# A minibinder against a NifU N-terminal domain protein

A tryptophan on a strand of the target marked one side of the binding site, and a patch of aromatic and aliphatic side chains formed the other. The target was the NIF system FeS cluster assembly NifU N-terminal domain-containing protein from Gammaproteobacteria, and the binder was an 89-residue helical minibinder. All structures and effects on binding were computed, not measured, and may be mistaken.

Target sequence: MTGDPYSPMVRQYFVRTSHAGDLPNAVSVALDQQGVHLRLAGTQENGRIQALRFRAWGCPHVIAACECFCDHYEGRPVPELSAFRAGDIMRKLSVPVEKTGRILVLEDAVRSLGRSFCDSSASPSS

Starting binder sequence: PEKLTEEEKKILREIIDKLIEKAKKIGDKMYLSDAFESAKFMIYEVPDEKLREKFLKRLEKLVEEHKAEYETRKVTPEELKKMLEKMLQ

A model of the two together, with the target as the first chain:
């Protein structure tokens, strides 16, 4: 559509935010950086990501990026979180370069989540 | 701003309600600029170009009314709903 600043992929993920929300008995991380407020939560079983959820205040690109991350990484082995790159999301969603810092917050949160999974693999009660 | 018919108001209210439901699901507070950008996104889903333009002009008026705080103010979904409902007037 004329004047639409958002790619089809952003529209898809922003409309379908099935991973937005809370997750009981999950490891969670929170960052409040670069104007982005972001929380990721996840559970694992036998070294695989069982569920991922997020809460984020940001523009449609940030929200779509969080949903895209959750959609693609749910079910994967926990170590694959270290392979997540902001640049891949930026390209997939056609995120404007001026929003790179916002997507880097997501990358940092993902890396922190992976660390927290390793540190608290036997602590599902949080 | 051009008057909205009752049917057009119903469409705009549906957009506002959907946005507020999403905002409540995603988080507690958001920057006003991000909230209005999300409202703009929802308006772009309206297929009728003429109606889209009506809604965008009303959103642009809200942006102008809040421009001093646009980049710095955070709002709850409830505050956002009250602000967006002004577009129905």
């Amino acid at each position: 559509m004329t004047g639409d600043p958002y790619s089809p992929m952003v529209r898809q993920y922003f409309v379908r935010t099935s991973h937005a929300g809370d997750l009981p008995n999950a490891v969670s991380v929170a960052l409040d950086q670069q104007g982005v407020h972001l929380r990721l939560a996840g559970t694992q079983e036998n070294g695989r990501i069982q569920a991922l959820r997020f809460r984020a205040w940001g523009c449609p690109h940030v929200i779509a990026a969080c949903e895209c991350f959750c959609d693609h990484y749910e079910g994967r082995p926990v170590p694959e979180l270290s392979a997540f790159r902001a640049g891949d999301i930026m390209r997939k969603l056609s995120v404007p370069v001026e929003k790179t810092g916002r997507i880097l917050v997501l990358e940092d949160a993902v890396r922190s989540l992976g660390r927290s999974f390793c540190d608290s693999s036997a602590s599902p009660s949080s | 701003p051009e008057k909205l018919t009752e049917e057009e108001k119903k469409i705009l209210r549906e957009i506002i309600d959907k946005l507020i439901e999403k905002a409540k699901k995603i988080g507690d507070k958001m920057y006003l600029s991000d909230a209005f950008e999300s409202a703009k996104f929802m308006i772009y889903e309206v297929p009728d170009e003429k109606l889209r333009e009506k809604f965008l002009k009303r959103l642009e008026k809200l942006v102008e009314e809040h421009k001093a705080e646009y980049e710095t103010r955070k709002v709850t979904p409830e505050e956002l709903k009250k602000m967006l409902e002004k577009m129905l007037q």

In the starting model, binder helix 1 and the following loop lay against the target strand R55, A56 and W57. Binder helix 2 crossed target Y6, R11, F14 and P60. Each new design was made from the best design so far and compared with it.

## Helix 2 over target Y6 and P60

The paired replacements D34K and E37W, both in binder helix 2, reduced predicted binding. D34 had rested on target G58 and C59 and formed a salt bridge with R102, while E37 had hydrogen-bonded to target Y6, touched P60 and paired with K99. The variant could not be placed reliably, so its contacts were unknown. Removing acids near basic target residues was a plausible cause, but neither replacement could be singled out.

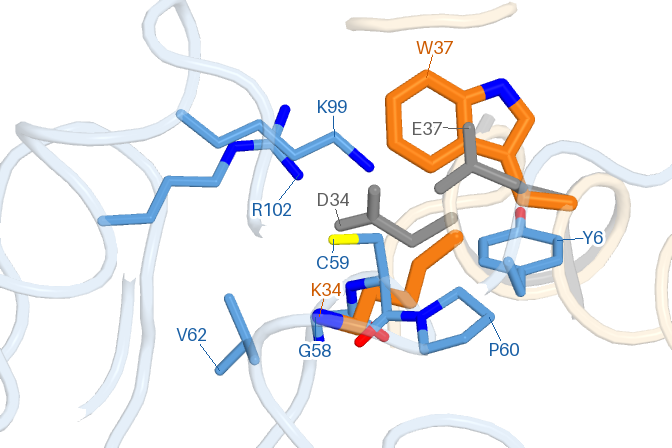
D34K and E37W laid onto the earlier pose near target Y6, C59, P60, K99 and R102, with old side chains gray, new ones orange and target residues blue. In every panel, a dashed line is a polar contact in that particular model; the text goes by what most predictions agree on, which may be fewer bonds.

F41V, further along helix 2, greatly improved predicted binding and was carried forward. Valine touched the same target residues as phenylalanine had: Y6, R11, F14 and P60. Binder M42 now reached target F14 and binder E45 reached target V15, although binder Y31 left target G35 and E37 lost its salt bridge. The smaller hydrophobic side chain probably let the helix settle more snugly against the patch.

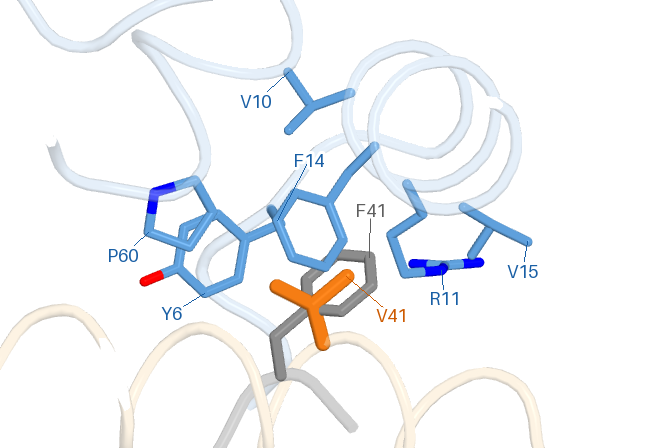
F41V among target Y6, R11, F14 and P60.

With E37Y alone, predicted binding was sharply reduced. The glutamate had hydrogen-bonded to target Y6 and lain against Y6 and P60, whereas the tyrosine variant had no dependable binding arrangement. Together with the earlier tryptophan, this suggested that a bulky aromatic ring fitted poorly here.

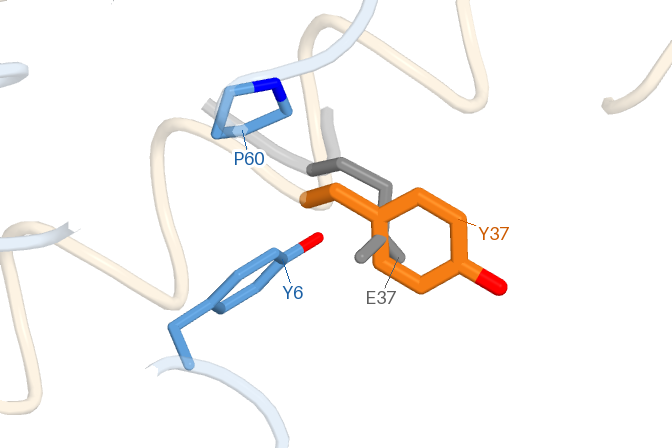
E37Y beside target Y6 and P60.

## The end of helix 1 and the loop along the target strand

G27S, in the binder loop after helix 1, improved predicted binding and was kept. Glycine had only grazed target R55 and W57, but serine formed a hydrogen bond to W57, and binder K74 also came to rest on that tryptophan. A small hydroxyl-bearing residue apparently added a polar anchor without crowding the loop.

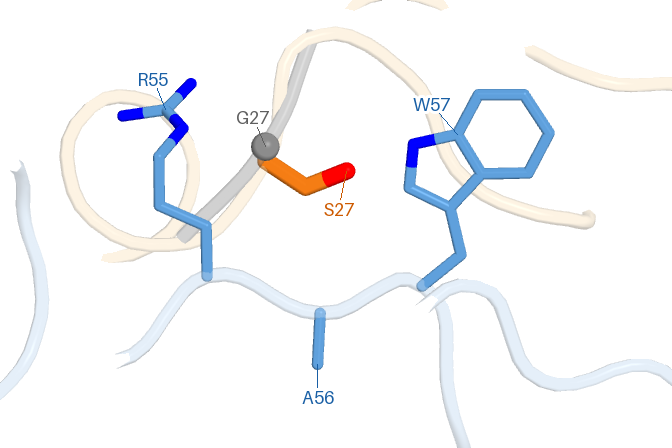
G27S next to target R55, A56 and W57.

K29R, in the same loop, left predicted binding essentially unchanged and was not adopted. Both residues hydrogen-bonded through their backbone to target W57 and leaned against it, as might be expected of two long, basic side chains.

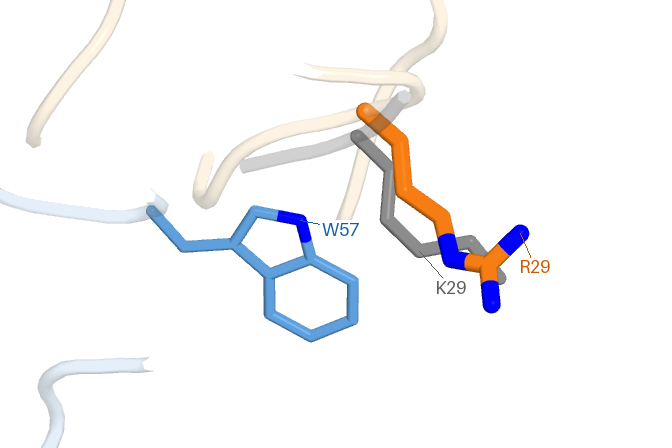
K29R beside target W57.

Combining K25W in helix 1 with D28Y in the loop greatly reduced predicted binding. W25 lay against target G21 and R55 and kept the backbone hydrogen bond to R55, but lost the one lysine had made to G21. Y28 touched target H37 in place of the aspartate's salt bridge with R55. Binder I26 shifted onto target W57, losing its backbone bond to A56 and its contact with I63, and binder S27 lost its hydrogen bond. The two large rings seemed to have displaced this segment, though their separate shares were unknown.

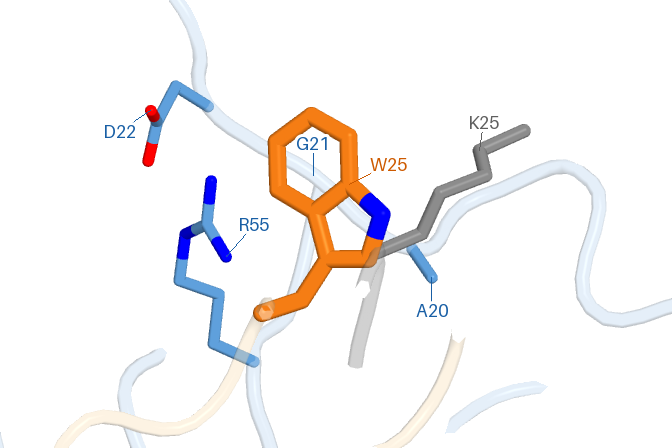
K25W near target A20, G21, D22 and R55.

The single replacement K25F reduced predicted binding. The backbone hydrogen bond to target R55 survived, but the one to target G21 again disappeared, and the ring found no steady contact in return. An aromatic side chain may have disturbed the backbone at this end of the helix.

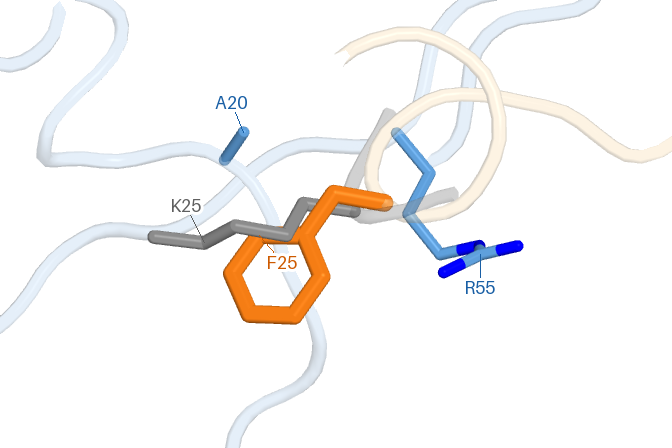
K25F near target A20 and R55.

## Helix 2 beside target R11 and F14

Predicted binding of the V41E design was strongly reduced. Like valine, glutamate touched target Y6, F14 and P60, and it formed a salt bridge with R11. However, it also sat close to the like-charged target D4, and binder D28 lost its pairing with target R55. Repulsion and the cost of placing a charge in a largely hydrophobic patch probably outweighed the new salt bridge.

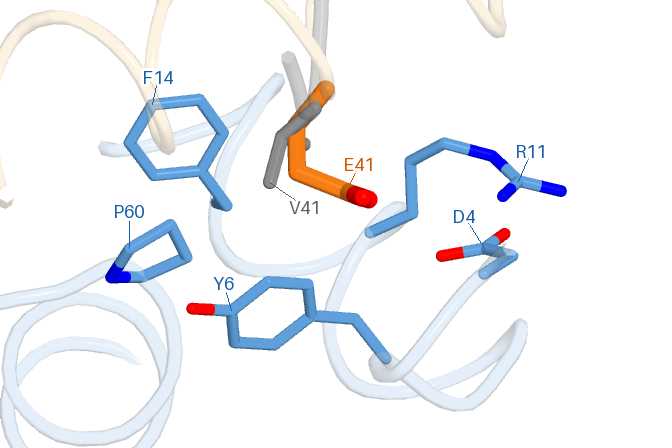
V41E among target D4, Y6, R11, F14 and P60.

At the neighboring position, M42V left predicted binding about the same, and methionine was retained. Methionine had rested on target F14, which the shorter valine scarcely reached. The binder also lost the salt bridge from D34 to target R102 and the contact from E45 to target V15, while its Y44 gained one with target Y6. The lost contacts therefore appeared either dispensable or compensated.

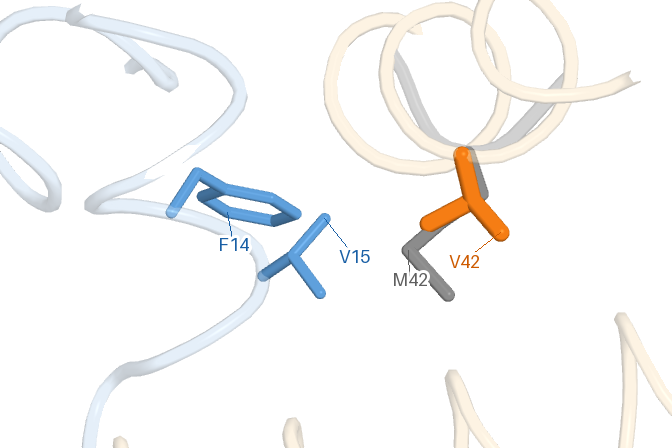
M42V near target F14 and V15.

## Side chains facing both halves of the site

K25E, back in helix 1, reduced predicted binding. Glutamate preserved the backbone hydrogen bonds to target G21 and R55, so local contacts did not explain the result. The salt bridge from binder D34 to target R102 was lost, but that had also happened with M42V at no evident cost. Lysine's charge or flexibility may have mattered, since every variant lacking it at this position fared worse.

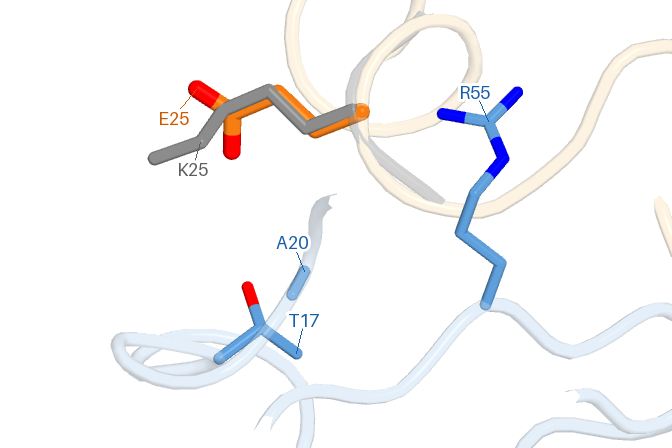
K25E near target T17, A20 and R55.

When K29E in the loop was paired with E45Q in helix 2, predicted binding was reduced. E29 kept the backbone hydrogen bond to target W57 but no longer leaned on it. Q45 still touched target V15 but gave up the glutamate's contact and salt bridge with target R11. Either loss could have contributed.

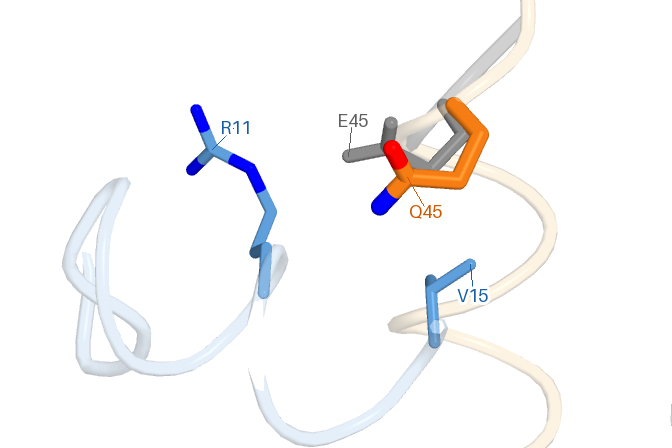
E45Q beside target R11 and V15.

K22I in helix 1 and K29Q in the loop together improved predicted binding, and both entered the best design so far. K22 had hydrogen-bonded to target T17 and to the backbone of F14 and V15. Isoleucine gave up those bonds but stayed against F14 and V15, and binder M42 extended its contact to V15. Q29 engaged target W57 just as lysine had. Elsewhere, binder D34 parted from target R102 and binder E45 from target V15. A more continuous hydrophobic surface over F14 and V15 was a reasonable explanation, although neither replacement was tested alone.

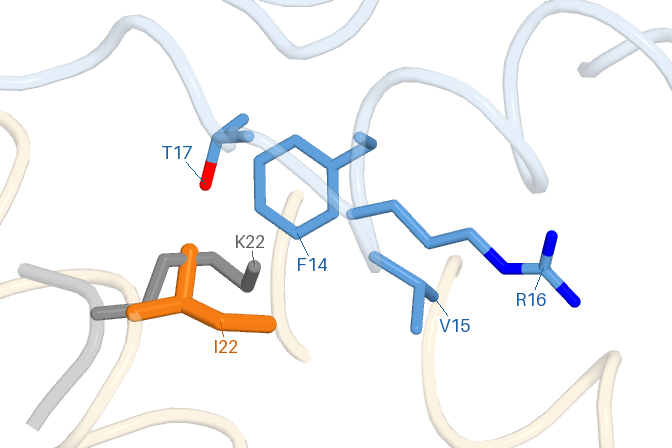
K22I next to target F14, V15, R16 and T17.

After Q29E, predicted binding was effectively unchanged, so glutamine stayed. Glutamate kept both the backbone hydrogen bond and the packing against target W57, which binder Y31 now touched as well. This tolerance of an acid hinted that E45Q had contributed to the earlier reduction, though the surrounding sequence differed.

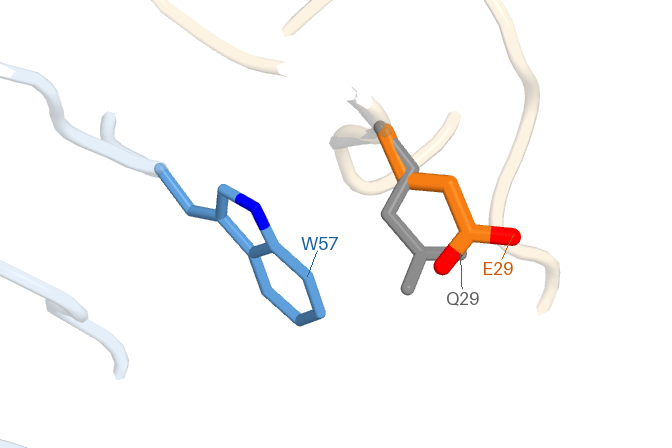
Q29E beside target W57.

## The interface rim and the loop at target W57

K40E, in helix 2, produced no clear change in predicted binding and was set aside. Lysine had only brushed target P5 and Y6, whereas glutamate lay against Y6 and hydrogen-bonded to it. Other contacts appeared too, including a hydrogen bond from binder K25 to the backbone of target R16. The contacts did not explain the lack of improvement.

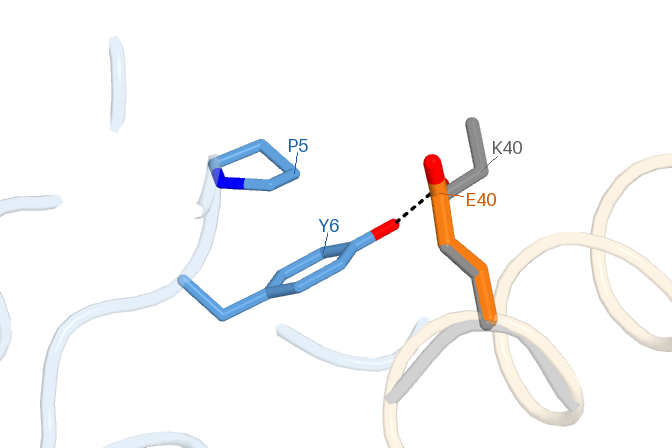
K40E near target P5 and Y6.

The helix 3 replacement L56F left predicted binding roughly unchanged and was not kept. Neither leucine nor phenylalanine made a lasting contact with the target, consistent with a position outside the interface.

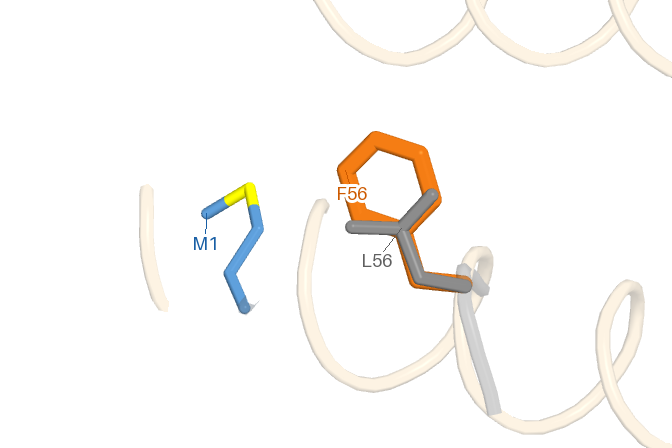
L56F with target M1.

Q29P, in the loop, greatly reduced predicted binding. Proline retained the backbone hydrogen bond to target W57 but lost glutamine's packing against it. The hydrogen bonds from binder S27 to target W57 and from binder D34 to the backbone of target C59 also vanished. Because lysine, arginine, glutamine and glutamate had each been accommodated here, proline's constrained backbone probably distorted the loop.

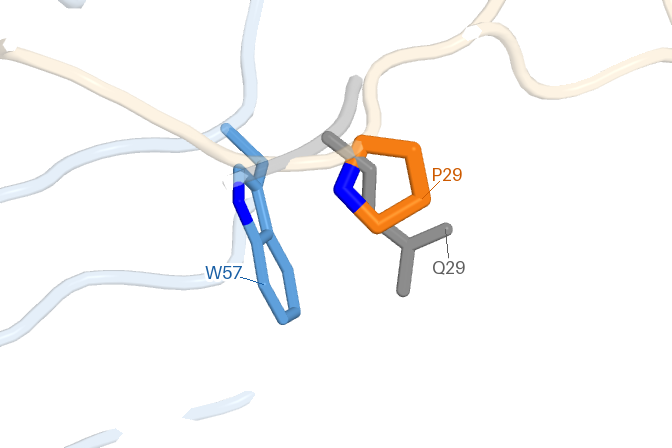
Q29P beside target W57.

D17N and K24E, made together in helix 1, reduced predicted binding. Binder position 17 had no steady target contact before or after, and position 24 only skimmed target R55 in either form. Binder K25 nevertheless lost its backbone hydrogen bond to R55 and binder M42 left target V15, while binder D34 regained its salt bridge with target R102. An indirect effect on the helix or its charge was possible, but it could not be assigned to either replacement.

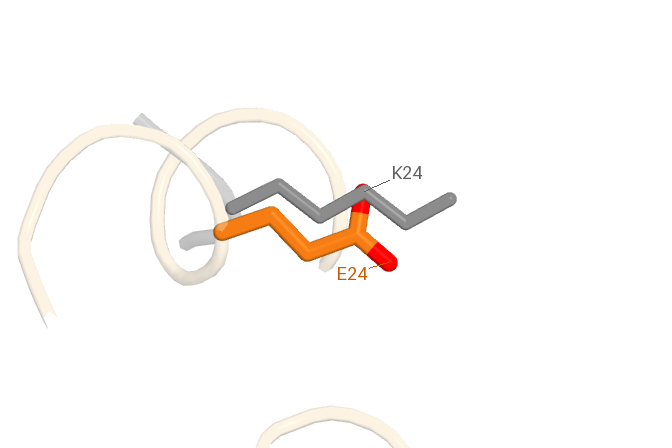
K24E, with no target residue close enough to be drawn.

## The whole interface

The best design overall carried K22I, G27S, K29Q and F41V. Its predicted binding was greatly improved over the start, and its interface was modelled with confidence.

Final binder sequence: PEKLTEEEKKILREIIDKLIEIAKKISDQMYLSDAFESAKVMIYEVPDEKLREKFLKRLEKLVEEHKAEYETRKVTPEELKKMLEKMLQ

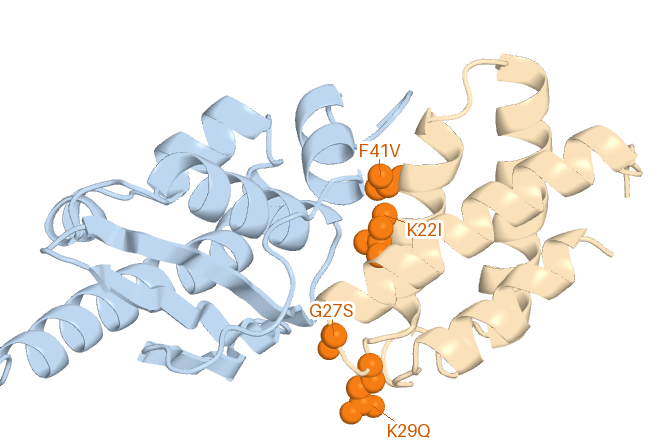
The final complex, with the target pale blue, the binder pale orange and side chains that differ from the start as orange spheres.

The predictions favored a binder that covered the target's hydrophobic patch with aliphatic side chains. The clearest preference was for a compact valine at binder position 41, against target Y6, R11, F14 and P60. Binder L19, I22 and M42 surrounded target F14, with I22 supported only in combination with Q29. Beside this patch, the favored design kept glutamates at position 37, hydrogen-bonded to target Y6, and position 45, paired with target R11, along with D34 against target G58 and C59.

Along the target strand, the predictions favored backbone hydrogen bonds from binder K25, I26 and position 29, a small serine at 27 for target W57, and a design retaining D28 opposite target R55. Position 29 accepted long polar side chains of either charge or none, and the replacements at 40, 42 and 56 made little difference. The predictions argued against aromatic residues at 25 or 37, glutamate at 25 or 41, the larger phenylalanine at 41, and proline at 29.